Q: The target is a monooxygenase from Streptomyces, with the sequence MVVLISEFRLESESDGFRDVFEKTSEFFRAQPGYLKHLLARSLDDPLTQVAVSYWENNESVQRMGAQPEFQDVIGKLGEAARHISDTSTTVLSVKHSTLADSHAG

The starting nanobody, numbered sequentially along its chain, is QVQLQESGGGLVQPGGSLRLSCAASGSIDSLSLIGWYRQAPGKQREPVAISAGEDIAEYAEPVKGRFTISRDNAQNKVYLQMNSLKPEDTAVYYCWLFSLSSWLESWGQGTQVTVSS

Computed backbone of the complex, before any changes:
Amino acid sequence: MVVLISEFRLESESDGFRDVFEKTSEFFRAQPGYLKHLLARSLDDPLTQVAVSYWENNESVQRMGAQPEFQDVIGKLGEAARHISDTSTTVLSVKHSTLADSHAG
Amino acid sequence: QVQLQESGGGLVQPGGSLRLSCAASGSIDSLSLIGWYRQAPGKQREPVAISAGEDIAEYAEPVKGRFTISRDNAQNKVYLQMNSLKPEDTAVYYCWLFSLSSWLESWGQGTQVTVSS
């Protein structure tokens, strides 16, 4: 399981970033190997938001990124980035998890 | 930020072949996407071929079976082998890189490919 963690620093609290997240999530849900996508706001810094996506494996993330539609996602983030002071992304391979249940058949 | 430089464009007859090269400078991580876009006169830039790691490549439908993307990890280069070229392949071809670790993209300056009888 691979996890993408993206941290965003907004210039102001607004609904515009949530709309970009929802469009990104729409694209991600259609991709083979997609598992989960969430958006969280820092309780200590309301201008910091974190998007987390979960994927079956590294190949799933790579295939997602190779889709032509991903360029549209990047473009929309680039438009929204004019309201974001900082953006960073971390890609992690999950070593252990206790939250996943086996699928019943 | 990674800098990209294309080479290998030129004039070729229909049915001919060309090999484009893109040299990347700076650090490329294992999750970097690298590939080729093209822009014909009066049209929008469109994806052609994208490499994701050593074994994953996606191609635009018009070029499947004719174009092959490959990587040289030792030299930080990517190549586009273009076979059975058609007049509709005439465009400026751009190298493109996206780093998943930094969420940043880079574009080359472009190389002209002209397919004309």

A: All the structures here are computed, and every effect comes from comparing predicted interfaces rather than from measurement.

Q: What do I56R in the nanobody's CDR2 and W103T and E105I in its CDR3 do together?

A: This mutant is predicted to bind more weakly than the starting design, which remains the parent. The swaps add a positive charge, remove a large aromatic ring and replace an acid with a hydrocarbon. Neither design can be placed reliably on the target, so contacts offer no explanation.

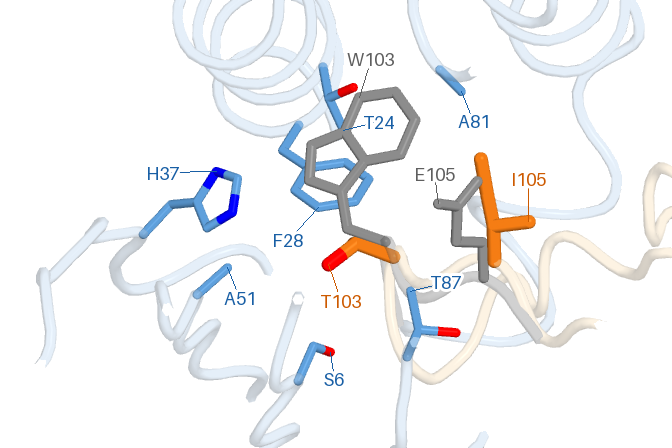
W103T and E105I are overlaid near target Phe28 and Thr87, with old side chains gray, new ones orange and target residues blue. In every panel, a dashed line is a polar contact in that particular model; the text follows the consensus of the predictions, so the two can differ.

Q: What about S30T in CDR1, with I56P and S101T?

A: Predicted binding is weaker, and the swaps are dropped. Proline restricts the backbone and threonine is more branched than serine, but with both poses uncertain, the cause is unclear.

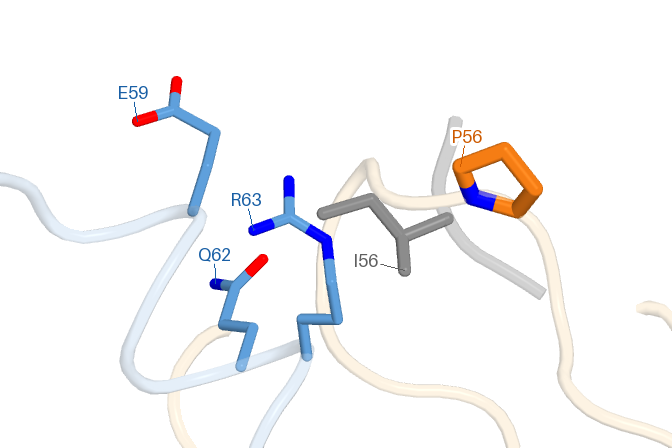
I56P is shown with target Glu59, Gln62 and Arg63.

Q: How does L100M fare in CDR3?

A: It is predicted to bind about as tightly as the parent and is not kept. The mutant does settle into a pose, with Met100 forming a backbone hydrogen bond to Thr89 on a target strand, but that brings no clear advantage.

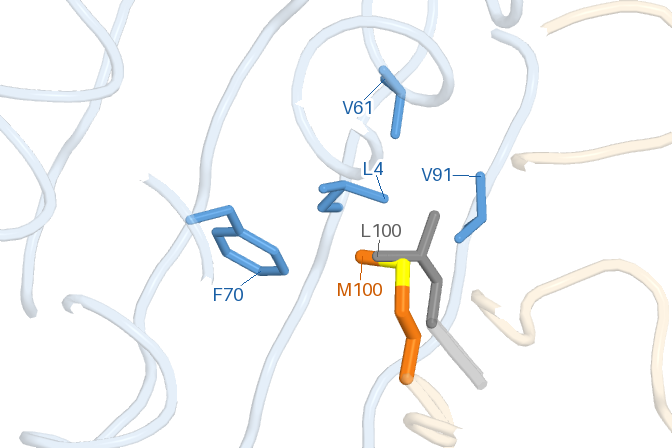
L100M is shown with target Leu4, Val61, Phe70 and Val91.

Q: And E58N, W103F and E105Q?

A: Predicted binding is essentially unchanged, so the parent stays. Unlike the parent, this mutant has a defined position. Its Asn58 hydrogen-bonds to the backbone of target Ala66, its Phe103 rests against target Phe8, Leu77 and Thr87, and its Gln105 hydrogen-bonds to target Gln71.

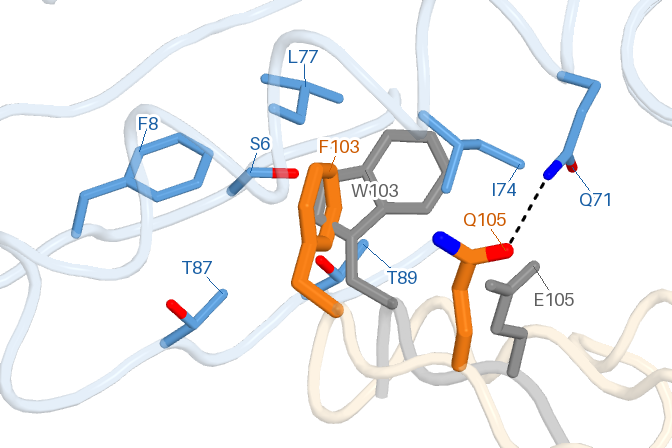
W103F and E105Q are shown with target Phe8, Gln71, Leu77 and Thr87.

Q: What does L31N do in CDR1?

A: The mutant is predicted to bind more tightly and becomes the parent. The nanobody now takes up a defined pose, although its Asn31 only grazes target Asn58 and Val91. Such faint contact hardly explains the gain; a polar side chain may simply suit the edge of the interface better than leucine.

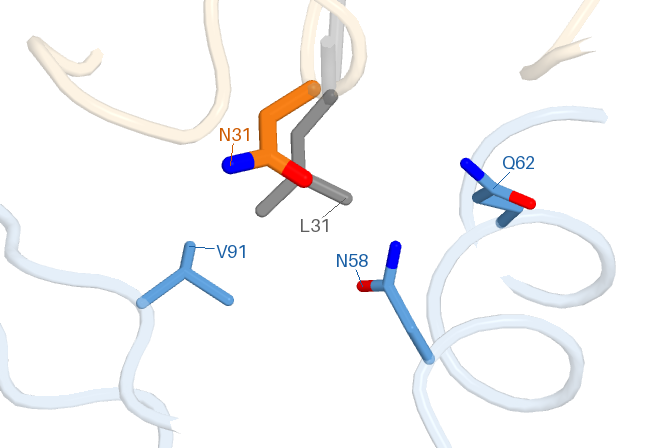
L31N is shown with target Asn58, Gln62 and Val91.

Q: What happens with S101G and S102R in CDR3?

A: Predicted binding tightens, and both swaps carry forward. The two serines only brushed the target strand around Thr89. Now Gly101 makes a backbone hydrogen bond to target Thr90, and Arg102 makes one to target Ser85. The nanobody's framework Tyr37 also gains a hydrogen bond to target Gln71. Glycine's flexibility may let the loop approach the strand, though neither swap is tested alone.

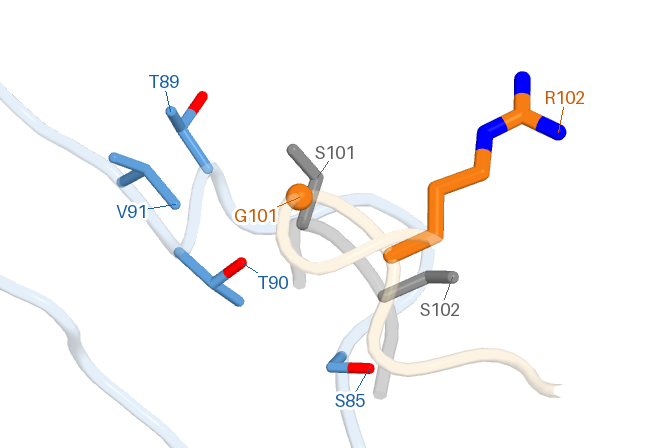
S101G and S102R are shown with target Ser85, Thr89 and Thr90.

Q: How about I50P in CDR2, with G101S and W103F?

A: This mutant is predicted to bind far more weakly and is set aside. In the parent, Ile50 leans on target Ala66, Gly101 bonds to target Thr90, and Trp103 lies against target Phe70, Leu77 and His83. With all three altered, no dependable pose remains, and the loss cannot be pinned on one swap.

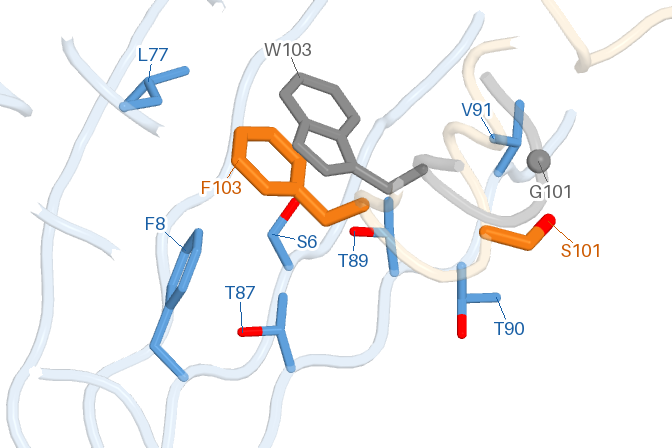
W103F and G101S are shown with target Phe8, Leu77, Thr87 and Thr90.

Q: What comes of pairing F98Y with L100M in CDR3?

A: Much weaker binding is predicted, so the parent stands. Its Phe98 sits against Phe70 and Ile74 on a target helix, while its Leu100 touches the same Phe70 and makes a backbone hydrogen bond to target Thr90. The mutant's placement is too uncertain to show what replaces these contacts.

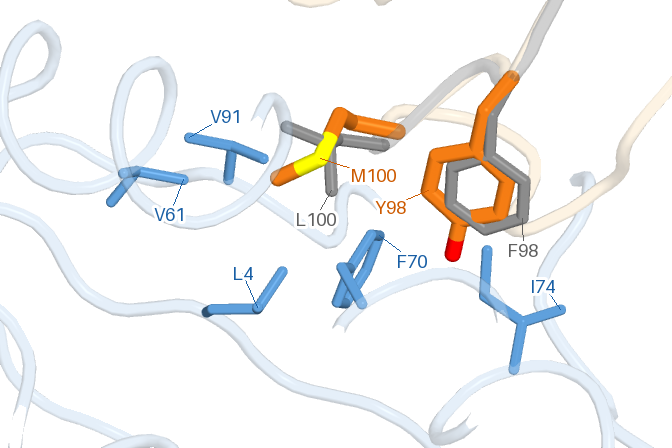
L100M and F98Y are superposed beside target Leu4, Phe70 and Ile74.

Q: And F98Y alone?

A: It too is predicted to bind far more weakly and is discarded. A single added hydroxyl is enough to unsettle the pose. Target Phe70 and Ile74 form a hydrophobic patch, where a polar group would plausibly give up water without finding a partner.

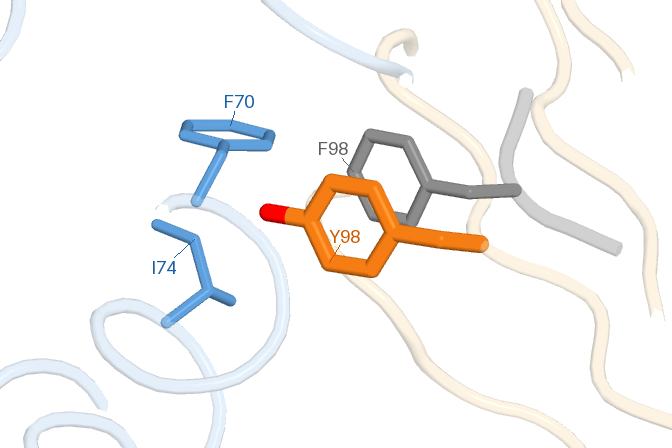
F98Y is shown with target Phe70 and Ile74.

Q: What do I56T, E58Y and L100Y do?

A: Together they are predicted to bind more tightly, making this the new parent. Thr56 gives up isoleucine's contact with target Arg63 but hydrogen-bonds to target Gln62. Tyr58 covers target Ala66, as the glutamate did, and also reaches Pro68, a good partner for an aromatic ring. Tyr100 keeps leucine's contact with target Phe70, adds Leu4 and Met64, and makes its backbone hydrogen bond to Ser6 instead of Thr90. Broader hydrophobic coverage may explain the gain, but the swaps share the credit.

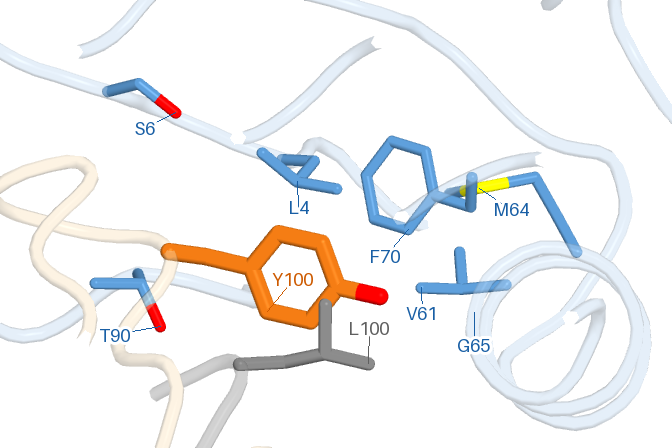
L100Y is shown with target Leu4, Ser6, Met64 and Phe70.

Q: What about I50L and G53V in CDR2?

A: Predicted binding is far weaker, and neither is kept. In the parent, Ile50 just skims target Gly65, Ala66 and Pro68, and Gly53 skims target Gln62. These light contacts don't explain why the pose becomes unreliable, though valine may restrict a loop shape that glycine permits.

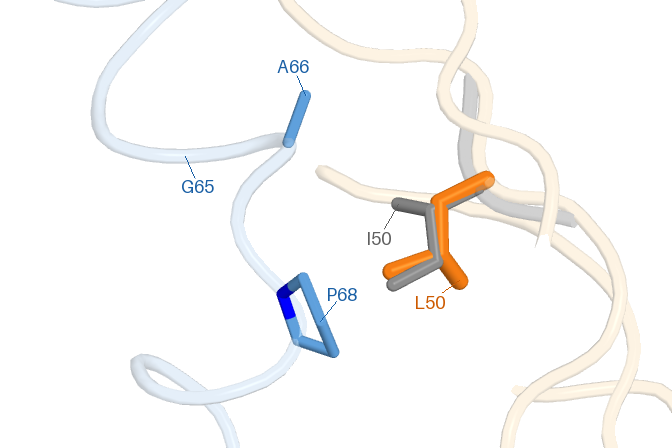
I50L is superposed beside target Gly65, Ala66 and Pro68.

Q: How do A52R, T56W and G101T fare?

A: The mutant is predicted to bind much more weakly, leaving the parent in place. There, Ala52 nestles against target Gln62 and Ala66, Thr56 hydrogen-bonds to that Gln62, and Gly101 pairs backbone to backbone with target Glu7. Every swap adds bulk close to the target, so crowding may be why no clear pose emerges.

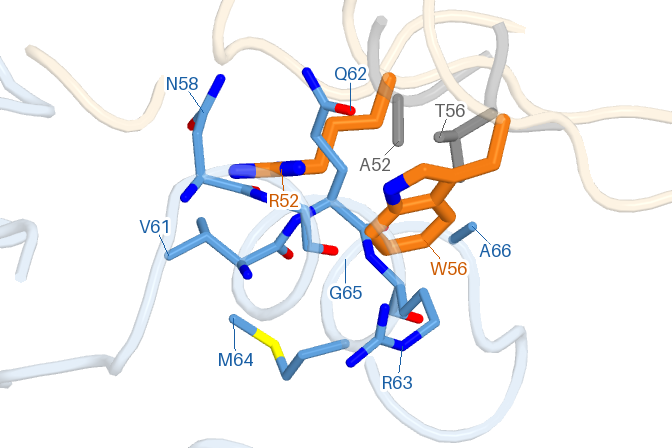
T56W and A52R are superposed beside target Glu59, Gln62 and Ala66.

Q: And A52T with Y100K and R102K?

A: The prediction is for far weaker binding, with an uncertain pose, and the swaps are dropped. Lys100 brings a charge where the parent's tyrosine meets hydrophobic target Leu4, Met64 and Phe70. Lys102 keeps the charge of an arginine that forms a salt bridge with target Glu7, but changes its geometry, and Thr52 adds bulk beside target Gln62. Any of these could contribute.

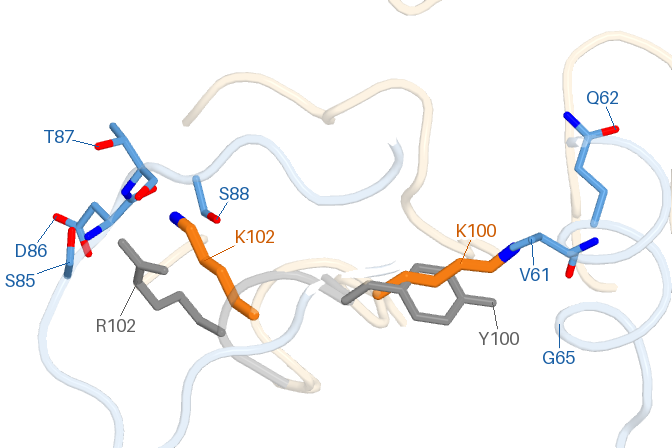
Y100K and R102K are superposed beside target Val61, Gln62, Asp86 and Thr87.

Q: What is the effect of L33I in CDR1, with T56I and Y100M?

A: This mutant is predicted to bind more tightly and takes over as parent. Ile33 keeps leucine's contacts with target Gly65 and Phe70. The restored Ile56 trades threonine's hydrogen bond for contact along target Glu59, Gln62 and Arg63. Met100 gives up tyrosine's contacts and only lightly meets target Val61, Thr89 and Val91. Meanwhile, Gly101 pairs its backbone with that of target Thr89, which Trp103 now touches too. The smaller residue at 100 may let CDR3 settle against this strand, but no swap is isolated.

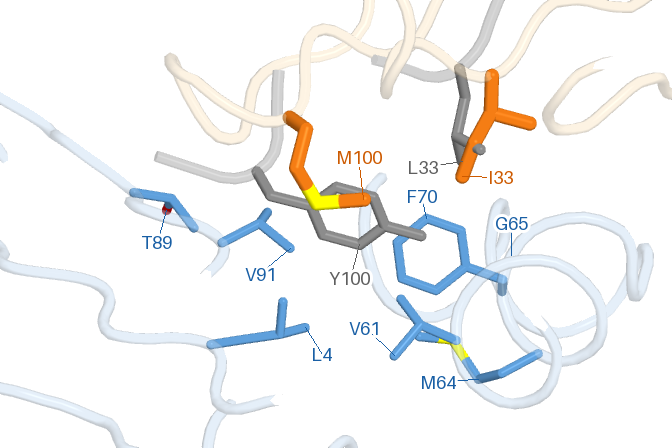
Y100M and L33I are shown with target Val61, Gly65, Phe70 and Thr89.

Q: What about A52K, F98H and W103Y?

A: Binding is predicted to be far weaker, so the parent stays. Its Trp103 fills a largely hydrophobic pocket lined by target Leu4, Phe8, Phe28, Phe70, Ile74, Leu77, Thr87 and Thr89, and tyrosine is smaller. Histidine brings polarity to Phe98's hydrophobic patch, while lysine may crowd Ala52's place beside target Gln62. The mutant cannot be positioned reliably enough to separate these effects.

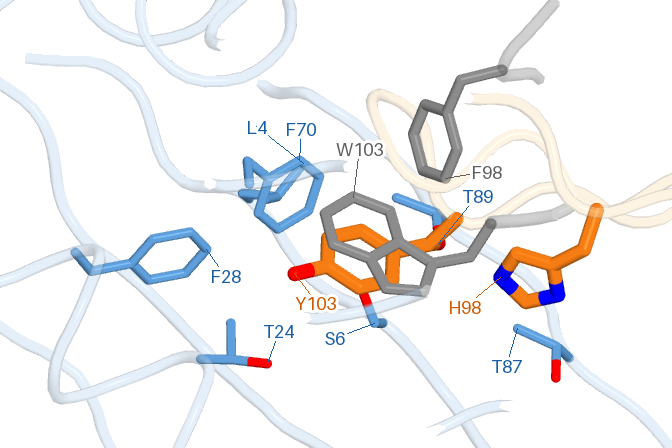
W103Y and F98H are shown with target Leu4, Phe28, Phe70 and Thr87.

Q: What does F98S do by itself?

A: It is predicted to bind much more weakly and is not kept. Serine scarcely reaches target Phe70 and Ile74, which the phenylalanine ring covered, and Trp103 loses touch with target Thr89. Ala52 and Met100 gain contact with target Ala66 and Val61 respectively, which apparently cannot make up for the ring.

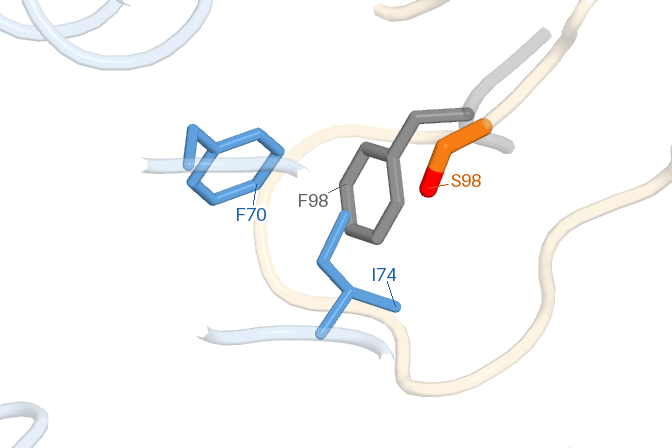
F98S is shown with target Phe70 and Ile74.

Q: How does G53N combine with F98Y?

A: The pair is predicted to bind more weakly, and the parent is retained. Asn53 hydrogen-bonds to target Gln62, which glycine hardly reached, and Tyr98 still meets target Phe70 and Ile74. However, Ile56 slips off target Glu59, and Trp103 off target Phe70 and Thr89, suggesting a looser fit despite the new bond.

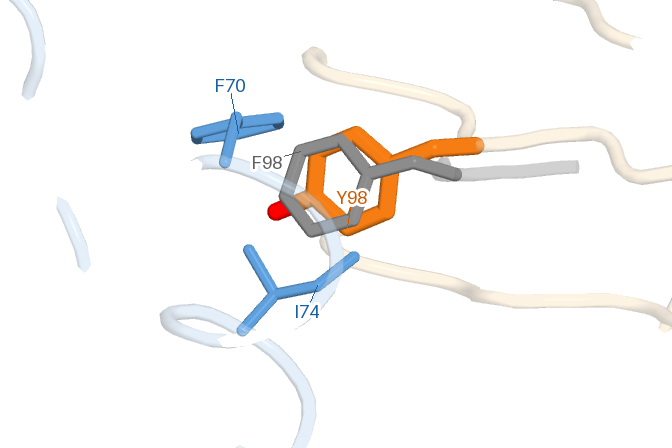
F98Y is shown with target Phe70 and Ile74.

Q: And F98Y alone in this parent?

A: Predicted binding is weaker, and the swap is dropped, so tyrosine imposes a cost even without Asn53. Its ring keeps phenylalanine's contacts with target Phe70 and Ile74, but Gly101 loses its backbone pairing with target Thr89. Accommodating the hydroxyl may nudge CDR3 out of position.

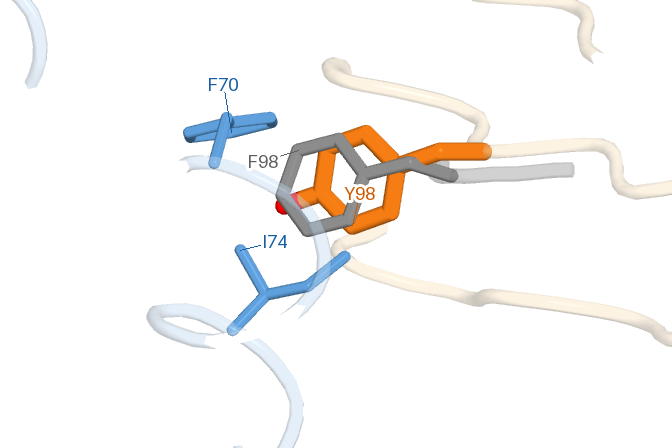
F98Y is shown with target Phe70 and Ile74.

Q: What happens with I56V, Y58M and F98I?

A: The mutant is predicted to bind far more weakly and is set aside, its pose uncertain. Valine shortens the side chain lying along target Glu59, Gln62 and Arg63, while the other swaps remove the rings against target Pro68 and against Phe70 and Ile74. Hydrophobicity alone seems insufficient, and shape probably matters too.

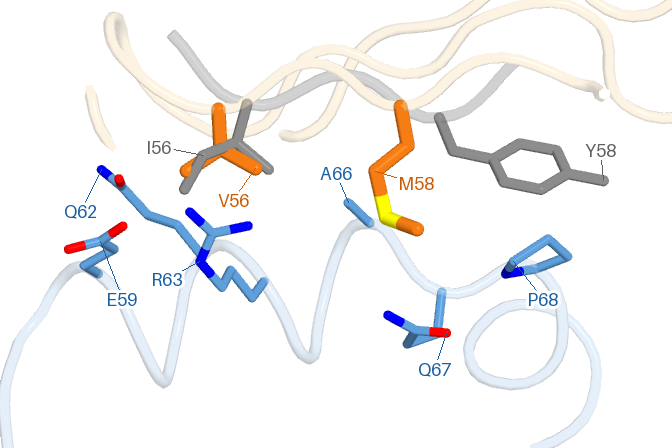
I56V and Y58M are shown with target Glu59, Gln62, Arg63 and Pro68.

Q: Which design is best overall?

A: The current parent, which carries L31N, L33I, E58Y, L100M, S101G and S102R. It is predicted to bind far more tightly than the start, with moderate confidence in its interface. Its sequence is QVQLQESGGGLVQPGGSLRLSCAASGSIDSNSIIGWYRQAPGKQREPVAISAGEDIAYYAEPVKGRFTISRDNAQNKVYLQMNSLKPEDTAVYYCWLFSMGRWLESWGQGTQVTVSS

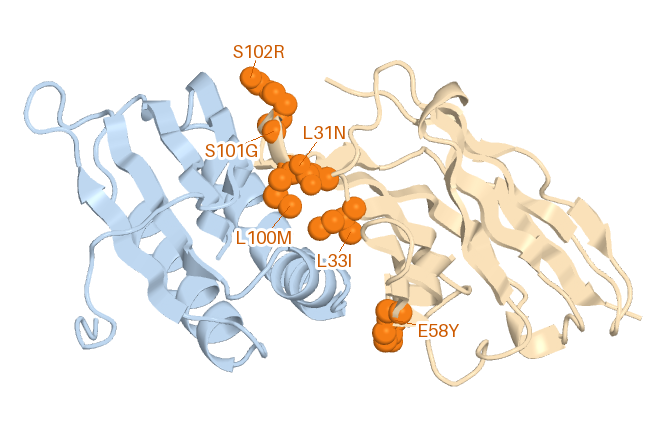
The whole complex shows the target pale blue, the nanobody pale orange and the side chains that differ from the start as orange spheres.

Q: What does this target want from a binder?

A: The predictions favor hydrophobic side chains against its helices, with CDR3 reaching the neighboring strands. The clearest preference is for nanobody Phe98 on target Phe70 and Ile74, since tyrosine and serine each weaken predicted binding alone. Trp103 fills the adjoining pocket, and flexible Gly101 pairs with the backbone of target Thr89, though both are only varied alongside other swaps.

Around this core, the favored design puts Ile33 on target Gly65 and Phe70, Ile50 and Tyr58 on target Pro68, and small Ala52 and longer Ile56 by target Gln62. Its Tyr37, Trp96 and Trp107 surround target Gln71, to which its Glu105 hydrogen-bonds. Polar Asn31 is preferred to leucine, while position 100 accepts several large uncharged side chains.

The predictions argue against polarity or a missing ring at nanobody position 98 and, more tentatively, against bulk at 52 and 101, charge at 100 or a smaller side chain at 103.